# Designing a nanobody against a HigA family antidote protein

The surface this nanobody covers is built around a short helix near the target's N terminus, where glutamates sit beside hydrophobic side chains. It extends onto the first few residues of the chain and a patch from a later loop and helix. The target is an addiction module antidote protein of the HigA family, from Oxalobacteraceae.

Target sequence, possibly one domain of the protein: MITMHPGEYLSEVYLEPLGMTQSDLAKRLQVDKSSVSRVISGKADLSAEMAVRLSNVFDLSAEAWMEMQATHSLMLARKSFAVVKLFRTQR

Starting nanobody: QVQLQESGGGLVQPGGSLRLSCAASGFTFSKAIMSWVRQAPGEGREWVSYILVASGKTYYADSVKGRFTIARDNVKNTLYLLMDSLKSDDTAVYYCARLTPRNLFDPGNEEGVVWGQGTQVTVSS

Residues are numbered sequentially along each chain, not by an antibody scheme. All structures here are computed, so every effect on binding is a prediction rather than a measurement.

At the start, the binder's CDR2 loop faces target E8 and E12, while CDR3 gathers around target Y9. Each candidate adds mutations to the working design, the best one so far.

Candidate 1. With V53→K/A54→Y, binding is expected to decrease. In the binder's CDR2, V53 has no lasting contact with the target, and A54 rests against target P17. The variant cannot be placed reliably, so contacts do not reveal whether the added charge or the added bulk is responsible.

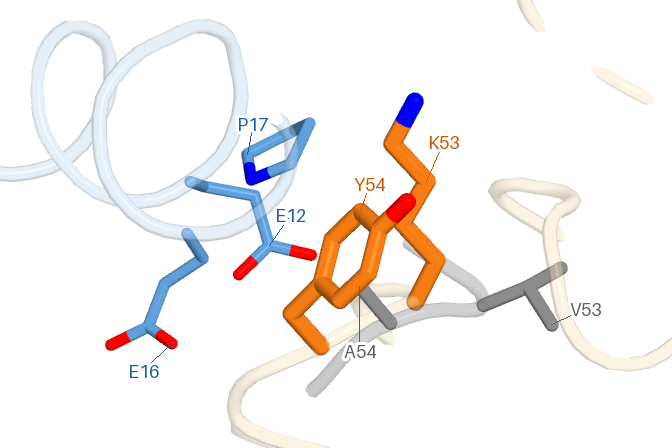
Binder mutations V53→K/A54→Y near target E12, E16 and P17, with old side chains in gray, new ones in orange and target residues in blue. Dashes in these pictures mark polar contacts in a single prediction; the text counts only contacts that most of the models share.

Candidate 2. Per the model, Y59→M/P101→L probably impairs recognition of the target. Binder Y59 lies against target I2 and M4 and hydrogen bonds to E8, while binder P101 makes a backbone hydrogen bond to target Y9. No dependable pose emerges, but methionine lacks tyrosine's hydroxyl and leucine lacks proline's rigidity, so either change could be costly.

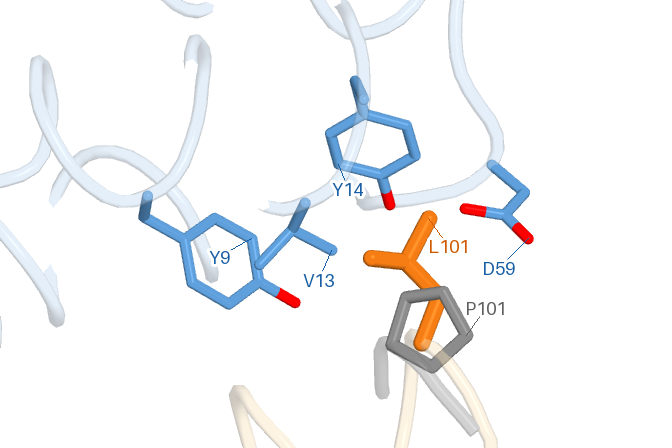
P101→L overlaid on the earlier pose, with target Y9, V13, Y14 and D59.

Candidate 3. In the prediction, A54→S/R102→E appears to compromise binding. Binder A54 originally touches target P17, and R102 in CDR3 leans on target L60. The new contacts are uncertain, though a glutamate here might be repelled by neighboring target D59.

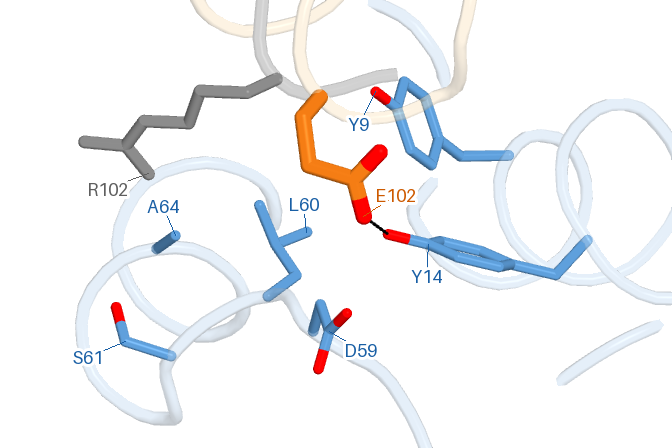
R102→E beside target Y9, D59 and L60.

Candidate 4. Once K31→R/S55→I is made, the modeled interaction is undermined. Binder K31 in CDR1 meets target P17, and binder S55 hydrogen bonds to target E12. Arginine keeps the charge, whereas isoleucine cannot make serine's side-chain bond. That suggests a cause, although there is no trustworthy pose to check it against.

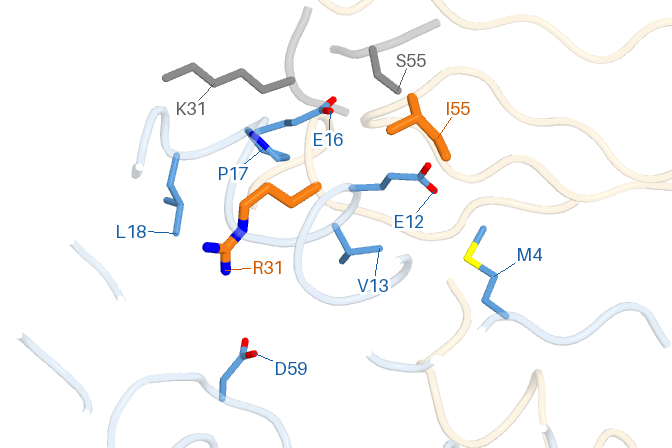
K31→R/S55→I with target E12, E16 and P17.

Candidate 5. The Y59→L/R102→Q/L104→W variant is expected to bind more weakly than the working design. The original residues reach target E8, L60 and Y9, respectively. Leucine gives up the hydroxyl that bonds to E8, and tryptophan may crowd Y9, but the variant's placement is too uncertain to tell.

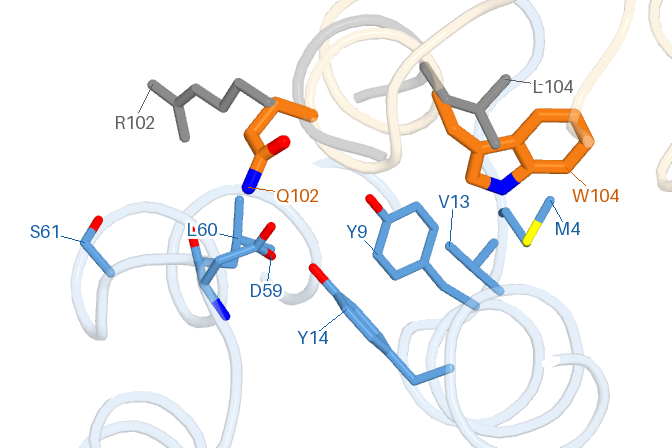
R102→Q/L104→W overlaid on the earlier pose, with target M4, Y9 and L60.

Candidate 6. According to the model, I33→V/Y50→S/S55→R probably weakens recognition. Binder I33 only grazes target V13, Y50 covers target M4, and S55 bonds to target E12. The complex is left unresolved. Arginine might seem a good partner for glutamate, but that promise is not enough alongside two shortened side chains.

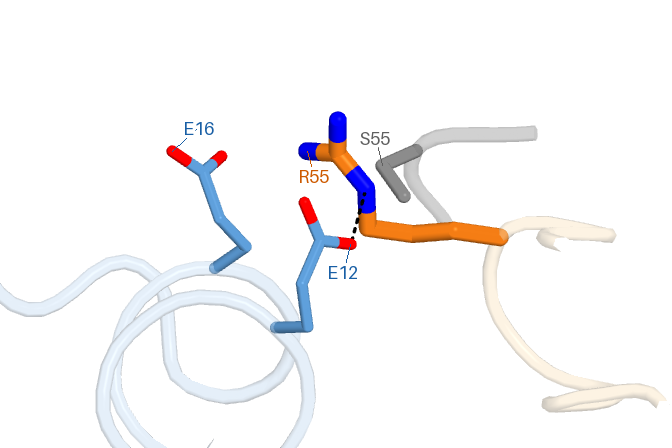
S55→R near target E12 and E16.

Candidate 7. A54→S/R102→L appears neutral for predicted binding. Binder S54 trades the contact with target P17 for hydrogen bonds to E12 and a contact with E16, while binder L102 lies against target D59 and L60. Elsewhere, binder L104 gains contact with target I2 and V13, but binder W47 leaves I2 and Y50 leaves target M4. Gains and losses plausibly cancel, and the starting sequence remains the working design.

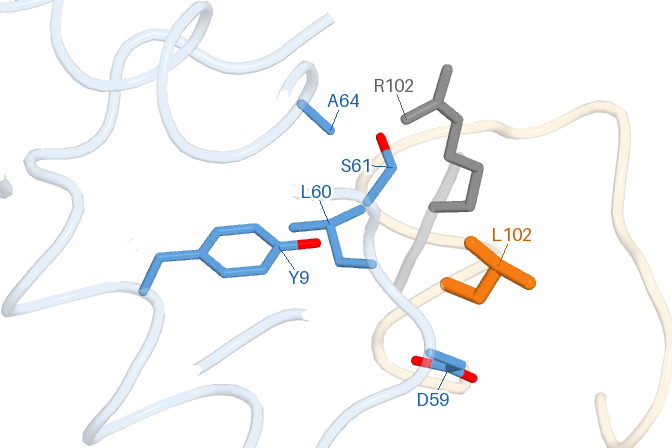
R102→L with target Y9, D59 and L60.

Candidate 8. With F29→V/V53→S in place, the interaction is predicted to weaken. Neither binder residue consistently touches the target beforehand, and no clear pose follows, so contacts do not explain the result. These side chains may help shape their own loops.

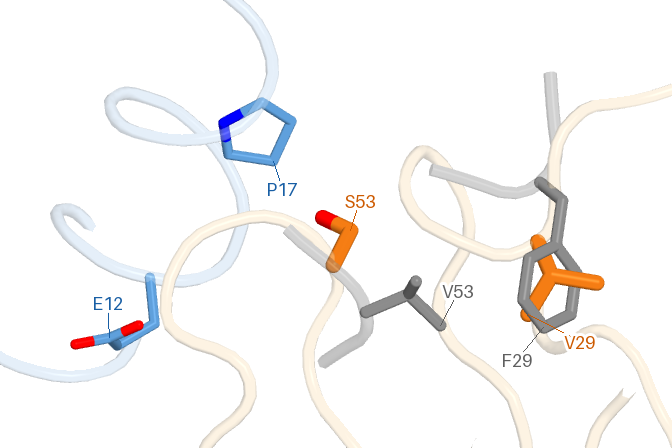
F29→V/V53→S overlaid on the earlier pose, with target E12 and P17.

Candidate 9. For L52→V/K57→N, binding is expected to fall sharply. Both original binder residues lean on target E12, and K57 forms a salt bridge with target E8. The new arrangement is unknown, but both replacements are shorter, and uncharged asparagine cannot supply that salt bridge.

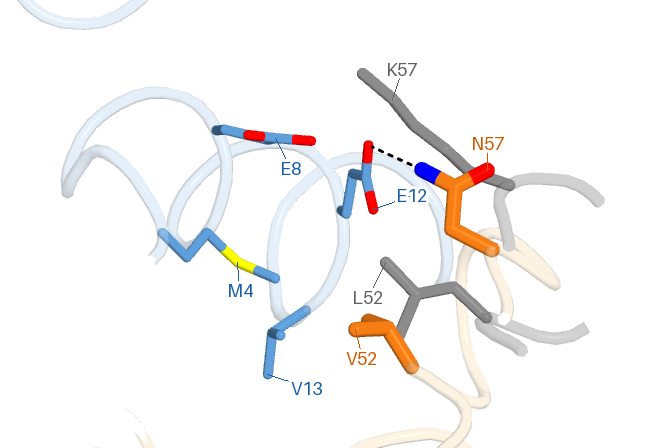
L52→V/K57→N beside target M4, E8 and E12.

Candidate 10. Per the model, I33→W/A54→Y probably enhances recognition by a wide margin. Where isoleucine only brushes target V13, binder W33 rests against both V13 and E12 and hydrogen bonds to the glutamate. Binder Y54 keeps the contact with target P17 and spreads across E12 and E16. The backbone at binder positions 53 and 54 also bonds to E12, while binder S55 lets go of it. The large rings seem to fill space along the helix while leaving E12 with polar partners. Tyrosine also appears in candidate 1, so context matters and the credit belongs to the pair. This becomes the working design.

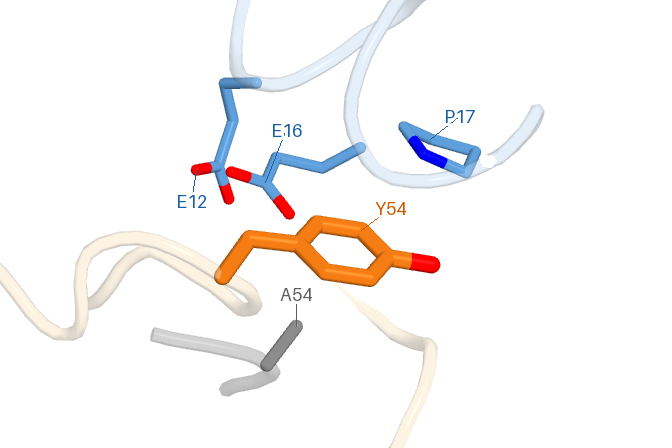
A54→Y with target E12, E16 and P17, the earlier binder overlaid on the candidate's pose.

Candidate 11. In the calculation, L52→K/Y59→L/P101→L appears to compromise binding severely. Binder L52 now nestles among target M4, E8 and E12, while Y59 and P101 hydrogen bond to target E8 and Y9, respectively. The variant has no reliable placement. Lysine could complement the acids, but any such benefit is apparently outweighed in this combination.

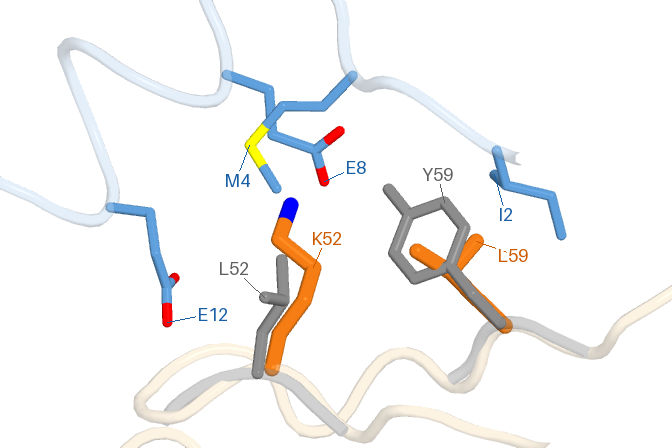
L52→K/Y59→L overlaid on the earlier pose, with target I2, M4, E8 and E12.

Candidate 12. Once Y50→I/F105→K/P107→F is made, the predicted interaction is strengthened. Binder I50 exchanges a hydrogen bond to the backbone of target I2 for packing against that residue. Binder F107 covers target I2 and T3, where proline touches M1. Binder K105 loses target A64 but keeps Y9, L60 and M68, presumably through its long hydrocarbon stem. Elsewhere, binder S55 bonds to target E8, and framework D62 forms a salt bridge with target K79, though binder K65 brings a like charge close by. Better hydrophobic cover of I2 is a plausible explanation, but no mutation is isolated. All three join the working design.

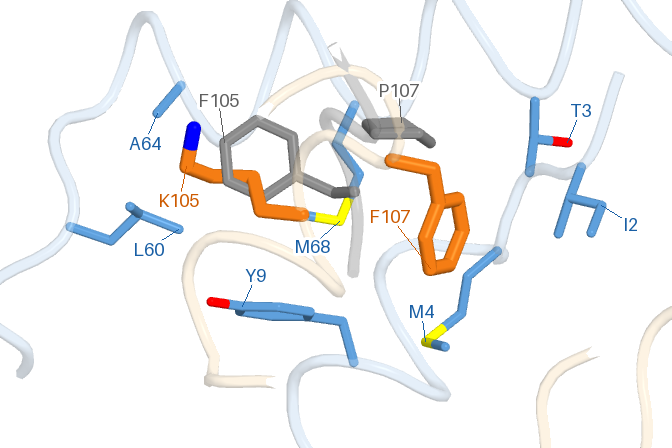
F105→K/P107→F among target I2, T3, Y9, L60 and M68.

Candidate 13. With Y59→T/L104→V/K105→W, binding is expected to decrease. Binder T59 still touches target I2 but loses M4 and the hydrogen bond to E8, and binder S55 releases E8 too. Binder V104 and W105 both retain target Y9, with V104 adding target M4 and W105 trading target L60 for E67. The looser hold on E8 may be the main cost.

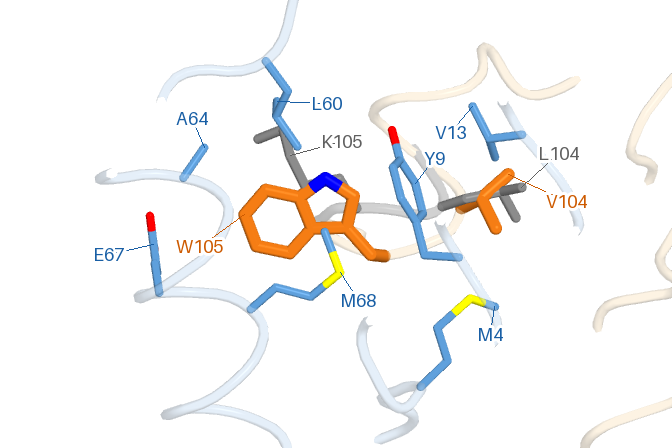
L104→V/K105→W with target M4, Y9, E67 and M68.

Candidate 14. The model suggests that L52→Q/Y59→H greatly impairs recognition. Binder Q52 keeps only target E12, losing M4 and E8. Binder H59 preserves the contact with target I2 and the bond to E8, yet it also loses M4. Binder S55 and F107 part from target E8 and T3, respectively. Keeping the hydrogen bond at position 59 seems insufficient when the surrounding packing thins.

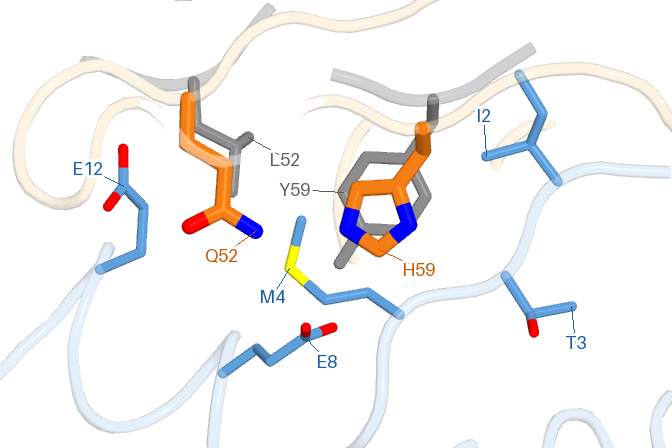
L52→Q/Y59→H beside target I2, M4, E8 and E12.

Candidate 15. Y54→A/R102→L/F107→P appears to cut predicted binding drastically. Binder A54 keeps its backbone bond to target E12 but leaves E16 and P17, and binder P107 gives up target I2 and T3. Position 102 loses only a glancing contact with target Y9. The whole pose shifts, and binder W33 trades its packing against target E12 and V13 for P17. The two removed rings may help hold the binder in register.

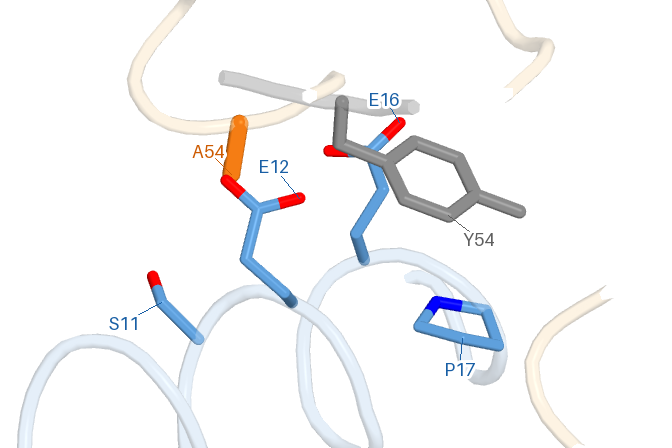
Y54→A with target S11, E12, E16 and P17.

Candidate 16. After V53→R/Y54→S/F107→P, the modeled interaction is badly undermined. Binder R53 gains a salt bridge to target E16, S54 hydrogen bonds to the same residue, and both keep their backbone bonds to target E12. However, tyrosine's packing against target E12 and P17 disappears, and binder P107 hardly reaches target I2. The added polar contacts apparently cannot replace the lost aromatic surface.

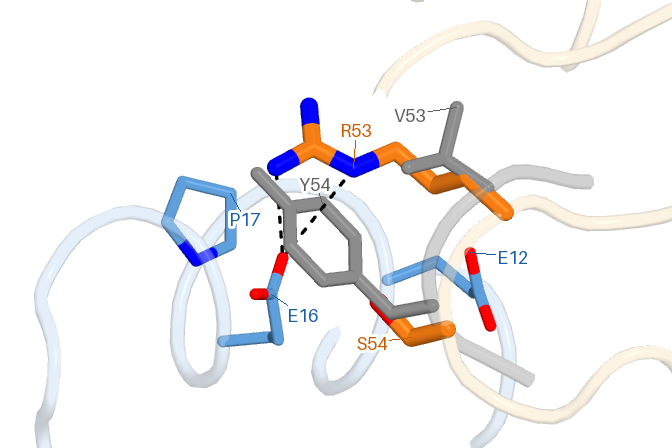
V53→R/Y54→S near target E12, E16 and P17.

The best design overall is candidate 12, which carries I33→W/Y50→I/A54→Y/F105→K/P107→F. It is predicted to bind far better than the starting nanobody, with moderate confidence in the modeled interface.

Final nanobody: QVQLQESGGGLVQPGGSLRLSCAASGFTFSKAWMSWVRQAPGEGREWVSIILVYSGKTYYADSVKGRFTIARDNVKNTLYLLMDSLKSDDTAVYYCARLTPRNLKDFGNEEGVVWGQGTQVTVSS

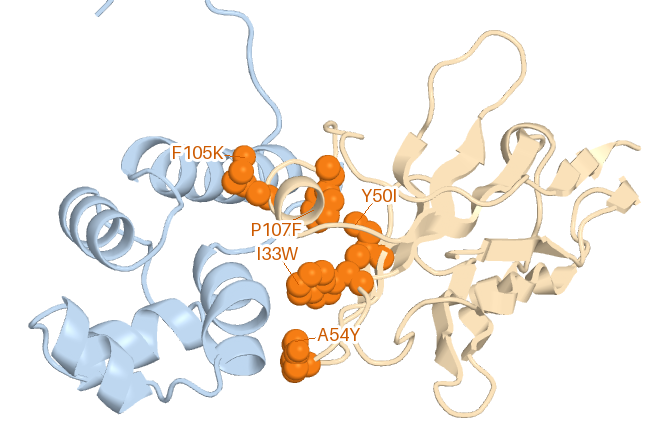
The final complex, with the target in pale blue, the binder in pale orange and side chains that differ from the start as orange spheres.

The predictions favor a binder that surrounds the target's glutamates with both packing and hydrogen bonds. Around target E12, that means aromatic W33 and Y54, hydrophobic L52 and the CDR2 backbone. Target E8 pairs with the hydroxyls of binder S55 and Y59 and the positive charge of K57. The target's N-terminal stretch, I2 to M4, suits hydrophobic cover from binder I50, L52, Y59 and F107. Target Y9 is met by binder P101, L104 and K105, so position 105 need not be aromatic.

The predictions disfavor the combinations that replace binder L52, V53, S55, K57, Y59 or P101, or that remove the rings at 54 and 107, although every candidate changes several residues and individual blame remains an inference. Extra positive charge in CDR2 offers no shortcut despite the acidic surface. The models favor polar contacts that come with close packing over those gained at its expense.